The target was a lipocalin-like domain-containing protein from Chitinibacter.

Target sequence: MNSNPFIGAWQLVSGEIAEPGEAIKPYNMNELQSRKVISAQSFSFVTLLRGAFYSAASGGYRFDQTSYTETPALASWGEMNGAEFTFTYRIAGDEWHNERFNAAGERVEYEIWRRVSA

Starting antibody Fv, numbered sequentially along each chain: VH: QVHLEESGGGLVKPGGSLRLSCVASGFTFRRYDMSWIRQAPGKGLEWLSYIDFSGSSTSNADSMKGRFTISRDNARSSLYLQVHSLRVEDTAVYYCARGGNALVPDPHIFQHWGQGTLVTVSS VL: QSALTQPPSASGTPGQRVTISCSGSSSSGGLGDLHWYQQLPGTAPKLLIYSNNKRPSGVPDRFSGSRSGTSASLAISGLRSEDEADYYCAALDIVTLSWVFGTGTKVTVL

Predicted complex (target, then binder):
Amino acid sequence: MNSNPFIGAWQLVSGEIAEPGEAIKPYNMNELQSRKVISAQSFSFVTLLRGAFYSAASGGYRFDQTSYTETPALASWGEMNGAEFTFTYRIAGDEWHNERFNAAGERVEYEIWRRVSA
Amino acid sequence: QVHLEESGGGLVKPGGSLRLSCVASGFTFRRYDMSWIRQAPGKGLEWLSYIDFSGSSTSNADSMKGRFTISRDNARSSLYLQVHSLRVEDTAVYYCARGGNALVPDPHIFQHWGQGTLVTVSS
Amino acid sequence: QSALTQPPSASGTPGQRVTISCSGSSSSGGLGDLHWYQQLPGTAPKLLIYSNNKRPSGVPDRFSGSRSGTSASLAISGLRSEDEADYYCAALDIVTLSWVFGTGTKVTVL
Repeated sequence: MNSNPFIGAWQLVSGEIAEPGEAIKPYNMNELQSRKVISAQSFSFVTLLRGAFYSAASGGYRFDQTSYTETPALASWGEMNGAEFTFTYRIAGDEWHNERFNAAGERVEYEIWRRVSA
Repeated sequence: QVHLEESGGGLVKPGGSLRLSCVASGFTFRRYDMSWIRQAPGKGLEWLSYIDFSGSSTSNADSMKGRFTISRDNARSSLYLQVHSLRVEDTAVYYCARGGNALVPDPHIFQHWGQGTLVTVSS
Repeated sequence: QSALTQPPSASGTPGQRVTISCSGSSSSGGLGDLHWYQQLPGTAPKLLIYSNNKRPSGVPDRFSGSRSGTSASLAISGLRSEDEADYYCAALDIVTLSWVFGTGTKVTVL
């Protein structure tokens, strides 16, 4: 039994995102690439968009039976000052699904990650 | 509330230079391509220049090459247009406009515009 | 090189249907979807129609767009005095990555 199913390397397969006040839209996966590497205590990711650098972050994470929470220590888009990003997750085999909801209960972010070989 | 605010216009003599600024709020600026568009008094709309979300890729109208330089500062949510060697025919209202969200399939439209800043080139 | 040509003016009385043509040409063959912008006097342009025939939220259904080849048409049904404005078609040339605006049409409500 694996007590920490997040450890490993993951590639973004698809997702959706909403701007405030706008409908959720699928990522353009033809132009977006992201890899996430997770150790026992740390996460990191790098994202390229149209072949150019878009974002990167690293920090700590925690999880329980339903929630996965990242606390970036370093982020390319600014100082995080202890900000947390909490997702409702599920992991089934090689797929990791993350969802984030706004205060009204609407889904504003959805990501599907697939495990890649070490 | 998406908002774009241009500044830096004014009266300038032929041969002069200006730096136009556009400050964005109400959206994640670093996700969006941006453009500058101008309109001379009593004339139509003229697209001038485009910059992608990262600032690494630009496109300019042929008539503007060498005199206008687009740039952006994602940390300050700001877009710029440096204009050099100004001529009387450059007199116009200059608009910044938000392009497409680079993260998603987006139609190539200008859904949000600023109020414009007037540049007057006169002796 | 892409160009979009519109008639300089169009007019109608309240309640009439007015159409505005947009004749496109492109040496690159890369002329993309046609969009329409409305510009009321003294204001910034506003997106009216996108992707040839789609309306953004908040645009009345009396505005409609159509496209055939490189040409497009904007129709205003049930013309109202507040529709008096300048109208521009626009497109991105996807080969040259250059935007083009149409020459513009002033609509007058008589």

All structures and outcomes below were computed from models of the binding interface, not measured.

## Variant 1: heavy 27 and 106

Leucine in place of heavy Phe27, with tyrosine in place of heavy Asp106, was predicted to be harmful. Leu27 lost a faint contact with target Glu19, while Tyr106, like the aspartate, only grazed target Lys25. Nearby, heavy Arg31 let go of target Glu19 and Tyr54, a loss that new polar contacts apparently did not offset.

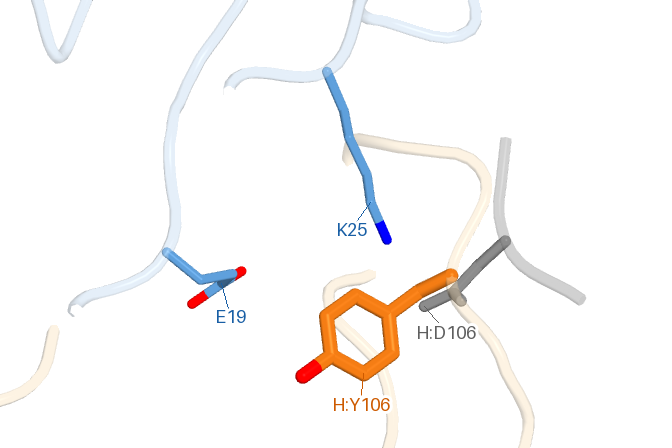
Tyrosine (orange) in place of heavy Asp106 (gray), with target Glu19 and Lys25 (blue). Only one of the repeated predictions is pictured each time, with dashes for its possible hydrogen bonds; the text follows the consensus of the predictions, so the two can differ.

## Variant 2: heavy 31 and 102

Serine in place of heavy Arg31 and proline in place of heavy Ala102 were together predicted to improve binding. Ser31 gave up the salt bridge to target Glu19 and the packing on target Tyr54, but still hydrogen-bonded to that tyrosine. Pro102 extended the alanine's contact with target Leu49 to Arg50, and its ring may have steadied CDR-H3. Both changes were carried forward.

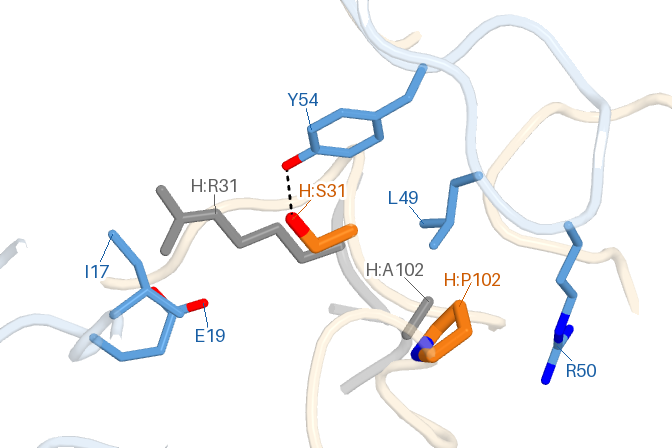
Serine in place of heavy Arg31 and proline in place of heavy Ala102, with target Glu19, Leu49, Arg50 and Tyr54.

## Variant 3: heavy 98

Tyrosine in place of heavy Arg98 was strongly disfavored by the calculation. The arginine, at the base of CDR-H3, had formed a salt bridge with target Glu22, which a neutral ring cannot do. The variant could not be placed reliably on the target, so its contacts remained unknown.

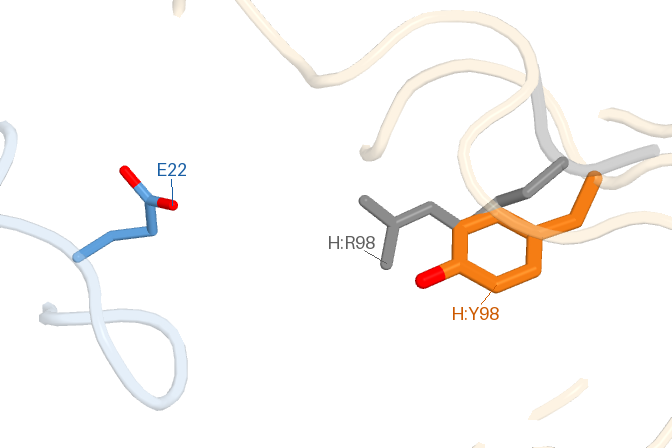
Tyrosine in place of heavy Arg98, with target Glu22.

## Variant 4: heavy 26 and 32

Threonine in place of heavy Gly26, with histidine in place of heavy Tyr32, was expected to hurt badly. Gly26 had brushed target Pro20 and Tyr32 had packed against target Glu19, but neither replacement held a steady contact. The antibody shifted, and heavy Thr28 traded hydrogen bonds with target Glu19 for packing on Trp77. Either the shorter ring or the loss of glycine's flexibility could have unsettled CDR-H1.

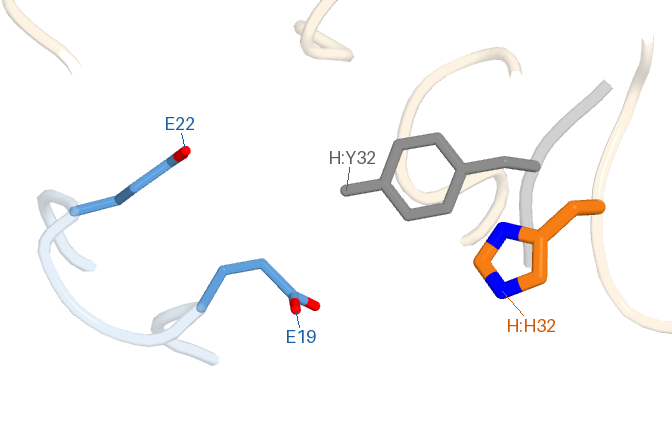
Histidine in place of heavy Tyr32, with target Glu19 and Glu22.

## Variant 5: heavy 105

Valine in place of heavy Pro105 was predicted to be beneficial. The proline had rested on target Pro26. Valine packed against both Pro26 and Asn28 of the target and formed a backbone-to-backbone hydrogen bond with Pro26, probably using the amide hydrogen that proline lacks. Heavy Val104 also reached target Pro26, and heavy Tyr50 hydrogen-bonded to target Arg50. This variant became the running best.

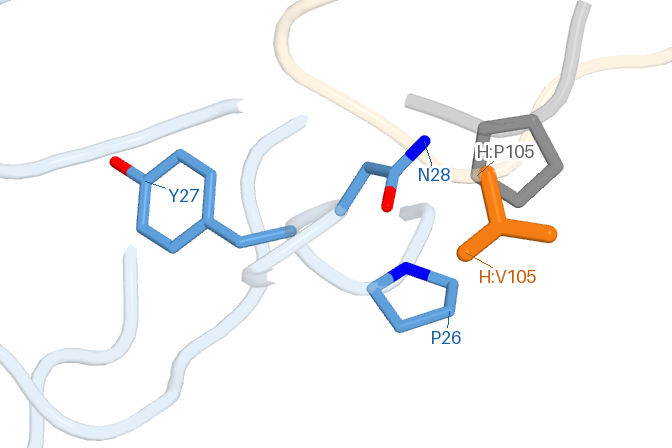
Valine in place of heavy Pro105, with target Pro26, Tyr27 and Asn28.

## Variant 6: heavy 31 and 105

The calculation disfavored threonine in place of heavy Ser31 combined with proline in place of heavy Val105. Thr31 met target Tyr54 as the serine had. Pro105 lost the backbone bond to target Pro26 and the packing on Asn28, and heavy Asp106 lost its salt bridge to target Lys25. Given variant 5, the proline was the likelier cause.

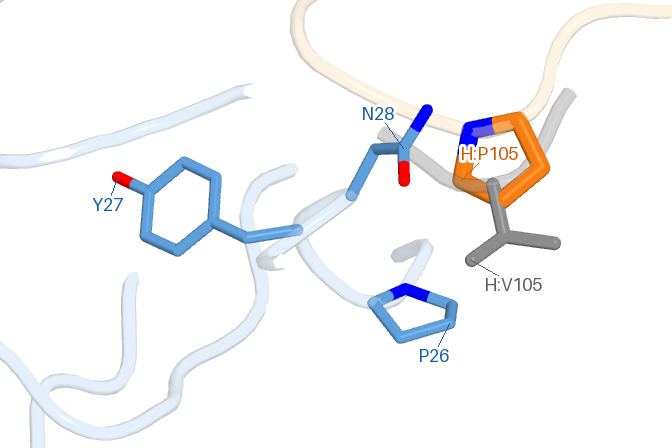
Proline in place of heavy Val105, with target Pro26, Tyr27 and Asn28.

## Variant 7: heavy 104

Tyrosine in place of heavy Val104 was predicted to impair binding severely. The valine had lain against target Lys25 and Pro26. The larger ring left Pro26, reached target Ile17 and Tyr27, and hydrogen-bonded to target Glu19, while heavy Thr28 and Tyr32 lost their bonds to that glutamate. The new contacts seemed to come at the expense of existing ones.

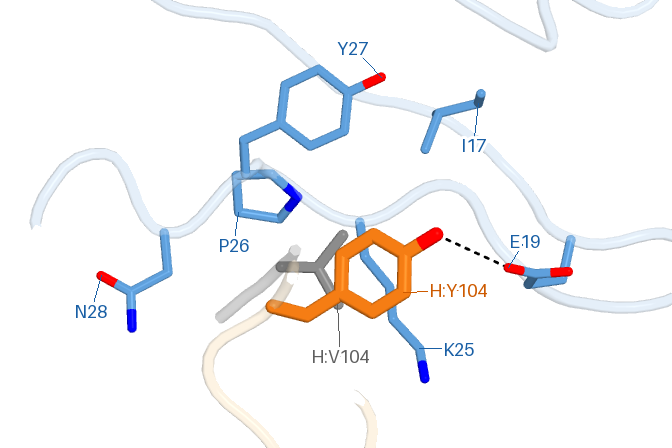
Tyrosine in place of heavy Val104, with target Ile17, Glu19, Lys25, Pro26 and Tyr27.

## Variant 8: heavy 103

Asparagine in place of heavy Leu103 was predicted to be highly deleterious. The leucine had sat among target Leu32, Leu49 and Tyr54. Asparagine kept the backbone bond to target Asn28 and added a hydrogen bond to Tyr54, but no longer reached Leu32. Burying a polar amide in this hydrophobic patch probably cost more than the new bond returned.

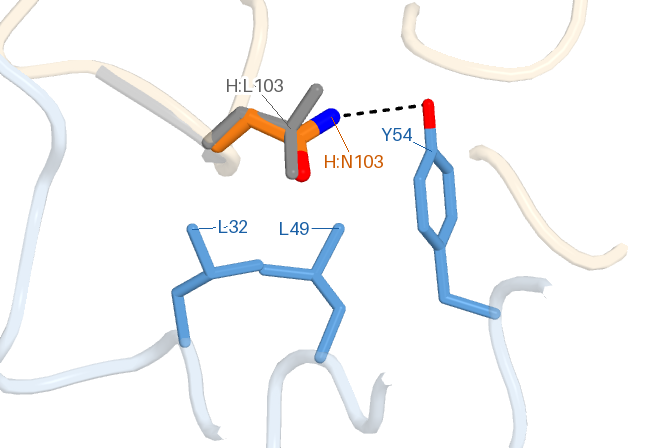
Asparagine in place of heavy Leu103, with target Leu32, Leu49 and Tyr54.

## Variant 9: heavy 104 and 105

Alanine in place of heavy Val104 and glycine in place of heavy Val105 were expected to hurt considerably. Ala104 retained only target Lys25, and Gly105 merely skimmed target Asn28. All their contacts with target Pro26 disappeared, including the backbone bond. Glycine has an amide hydrogen, so side-chain packing was probably needed to hold this stretch in position.

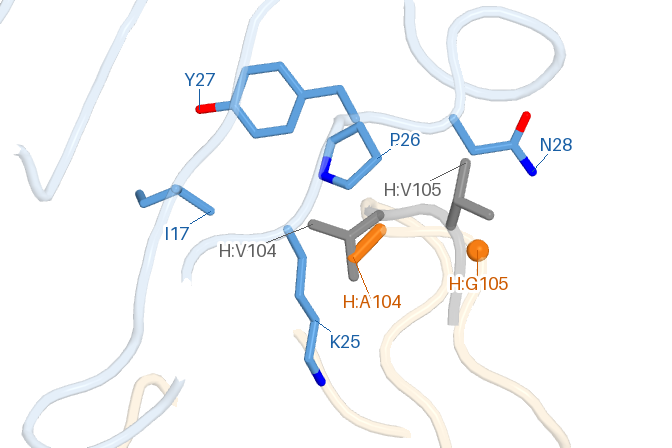
Alanine in place of heavy Val104 and glycine in place of heavy Val105, with target Lys25, Pro26 and Asn28.

## Variant 10: heavy 111 and light 54

Valine in place of heavy Gln111, with glutamate in place of light Lys54, was favored by the calculation. Neither position touched the target steadily before or after, and heavy Ser31 lost its hydrogen bond to target Tyr54. The contacts did not explain the gain. Both changes entered the running best.

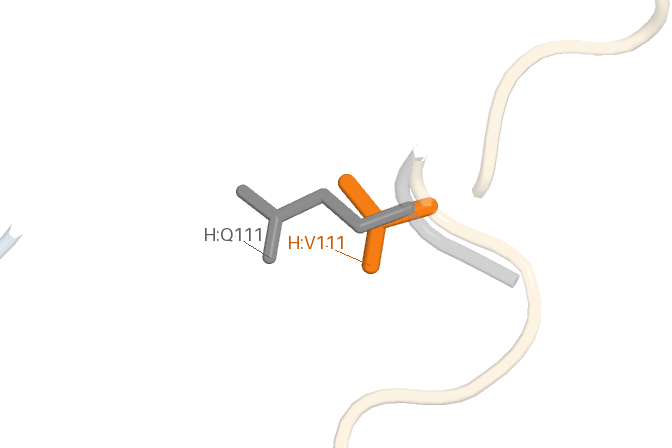
Valine in place of heavy Gln111, with no target residue close enough to be drawn.

## Variant 11: heavy 102 and 105

Alanine in place of heavy Pro102 and proline in place of heavy Val105 were predicted to be very harmful. Ala102 kept target Leu49 but lost Arg50. Pro105 lost the backbone bond to target Pro26 and only skirted that loop. The drop exceeded that in variant 6, hinting at a role for Pro102, although that position was never changed alone.

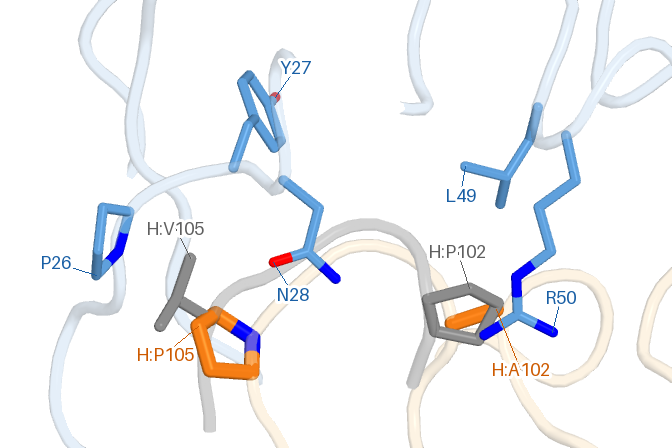
Alanine in place of heavy Pro102 and proline in place of heavy Val105, with target Pro26, Asn28, Leu49 and Arg50.

## Variant 12: heavy 109 and light 92

Tyrosine in place of heavy Ile109, with valine in place of light Leu92, was expected to help. Neither original residue had a steady target contact, and Val92 gained none. Tyr109 packed against target Glu22 and hydrogen-bonded to it, a plausible though not isolated source of the gain. Heavy Thr28 moved from target Glu19 to Trp77, as in variant 4, so that move was not necessarily costly. Both changes were retained.

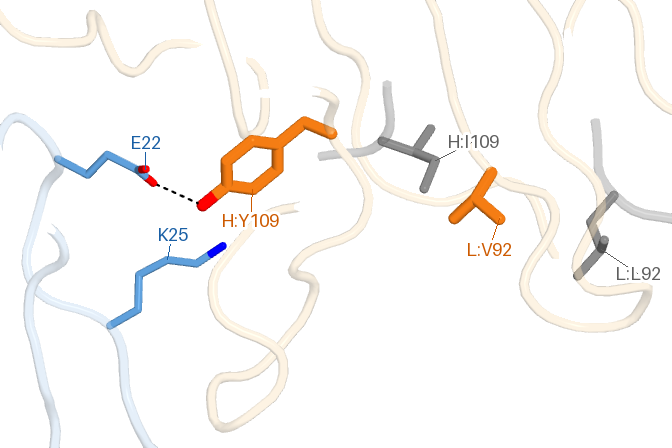
Tyrosine in place of heavy Ile109 and valine in place of light Leu92, with target Glu22 and Lys25.

## Variant 13: heavy 50 and light 50

Isoleucine in place of heavy Tyr50 and phenylalanine in place of light Tyr50 were predicted to impair binding. The heavy change removed a marginal contact with target Arg50. In the light framework, Phe50 still packed against target Glu22 but, lacking a hydroxyl, lost the hydrogen bond to the backbone of target Ala23. That bond may have mattered, though the heavy change could also have contributed.

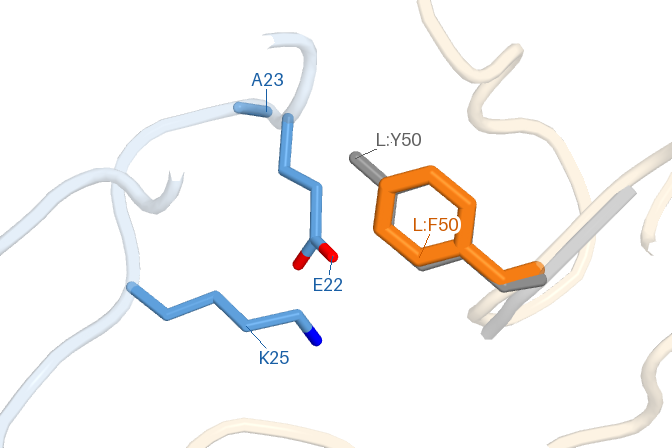
Phenylalanine in place of light Tyr50, with target Glu22, Ala23 and Lys25.

## Variant 14: heavy 98 and 109

Proline in place of both heavy Arg98 and heavy Tyr109 was heavily disfavored by the calculation. Arg98 had by then paired with target Glu19, and Tyr109 with target Glu22. Prolines offer neither charge nor hydroxyl and might have distorted CDR-H3. No trustworthy binding pose emerged, so this explanation remained tentative.

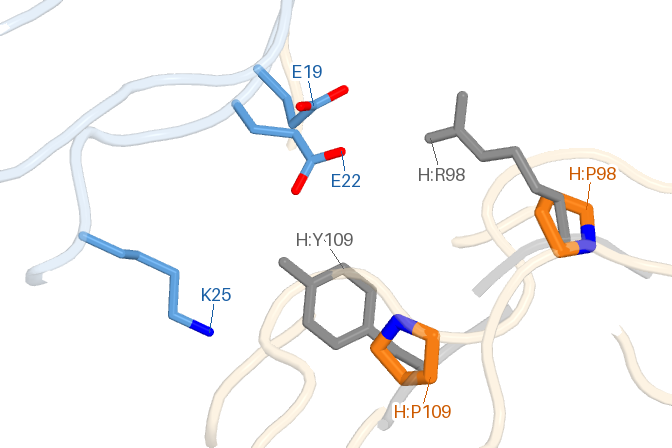
Proline in place of heavy Arg98 and Tyr109, laid onto the earlier design's pose, with target Glu19, Glu22 and Lys25.

## Variant 15: light 57

Arginine in place of light Ser57 was predicted to be neutral. Both residues packed against target Gly21 and formed a backbone-to-backbone hydrogen bond with it, which presumably left the side chain little role. The running best kept its serine.

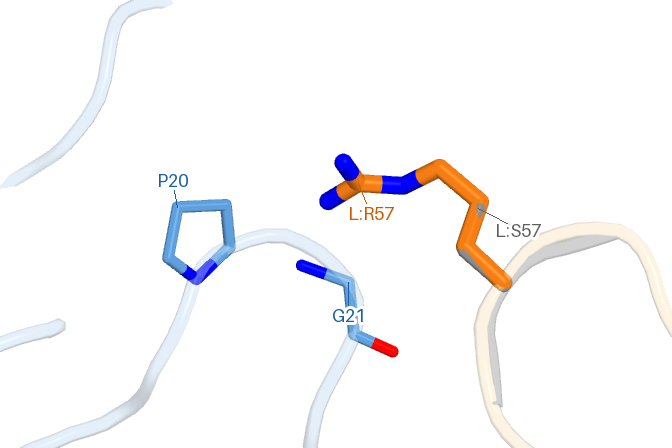
Arginine in place of light Ser57, with target Pro20 and Gly21.

## Overall result

Variant 12 was the best design, carrying heavy Ser31, Pro102, Val105, Tyr109 and Val111, and light Glu54 and Val92. It was predicted to bind far better than the starting antibody, and its interface was modelled with confidence.

Final sequence: VH: QVHLEESGGGLVKPGGSLRLSCVASGFTFRSYDMSWIRQAPGKGLEWLSYIDFSGSSTSNADSMKGRFTISRDNARSSLYLQVHSLRVEDTAVYYCARGGNPLVVDPHYFVHWGQGTLVTVSS VL: QSALTQPPSASGTPGQRVTISCSGSSSSGGLGDLHWYQQLPGTAPKLLIYSNNERPSGVPDRFSGSRSGTSASLAISGLRSEDEADYYCAAVDIVTLSWVFGTGTKVTVL

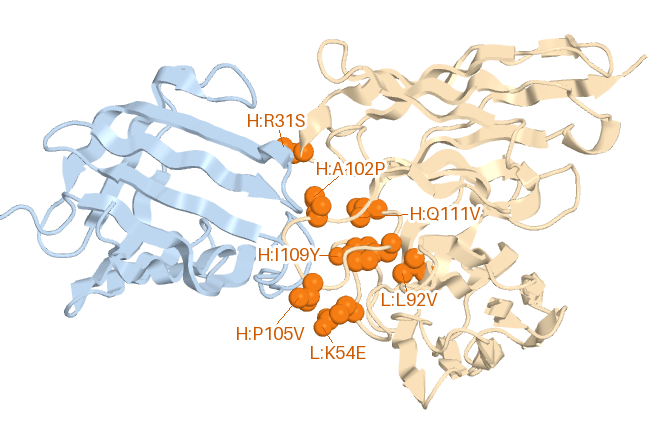
The final complex, with the target in pale blue, the antibody in pale orange and side chains that differ from the start as orange spheres.

The predictions favored a hydrophobic CDR-H3 tip. Heavy Leu103 occupied the patch formed by target Tyr27, Leu32, Leu49 and Tyr54, with heavy Pro102 and Phe53 alongside. Medium-sized aliphatic residues suited heavy 104 and 105, which lay along target Lys25, Pro26 and Asn28, and position 105 did best with both a packing side chain and a free backbone amide.

Around this core, the favored design met target Glu19 with the positive charge of heavy Arg98 and hydrogen bonds from heavy Tyr32 and Asn101. Tyrosines at heavy 109 and light 50 engaged target Glu22 and Ala23, and heavy Asp33, never varied, paired with target Arg50.

The calculations argued against replacing heavy Arg98 or placing a polar amide at heavy 103, a bulky ring at heavy 104 or proline at heavy 105. They also disfavored shrinking heavy 104 and 105 together. Added hydrogen bonds did not rescue variants that disturbed the packing of the tip.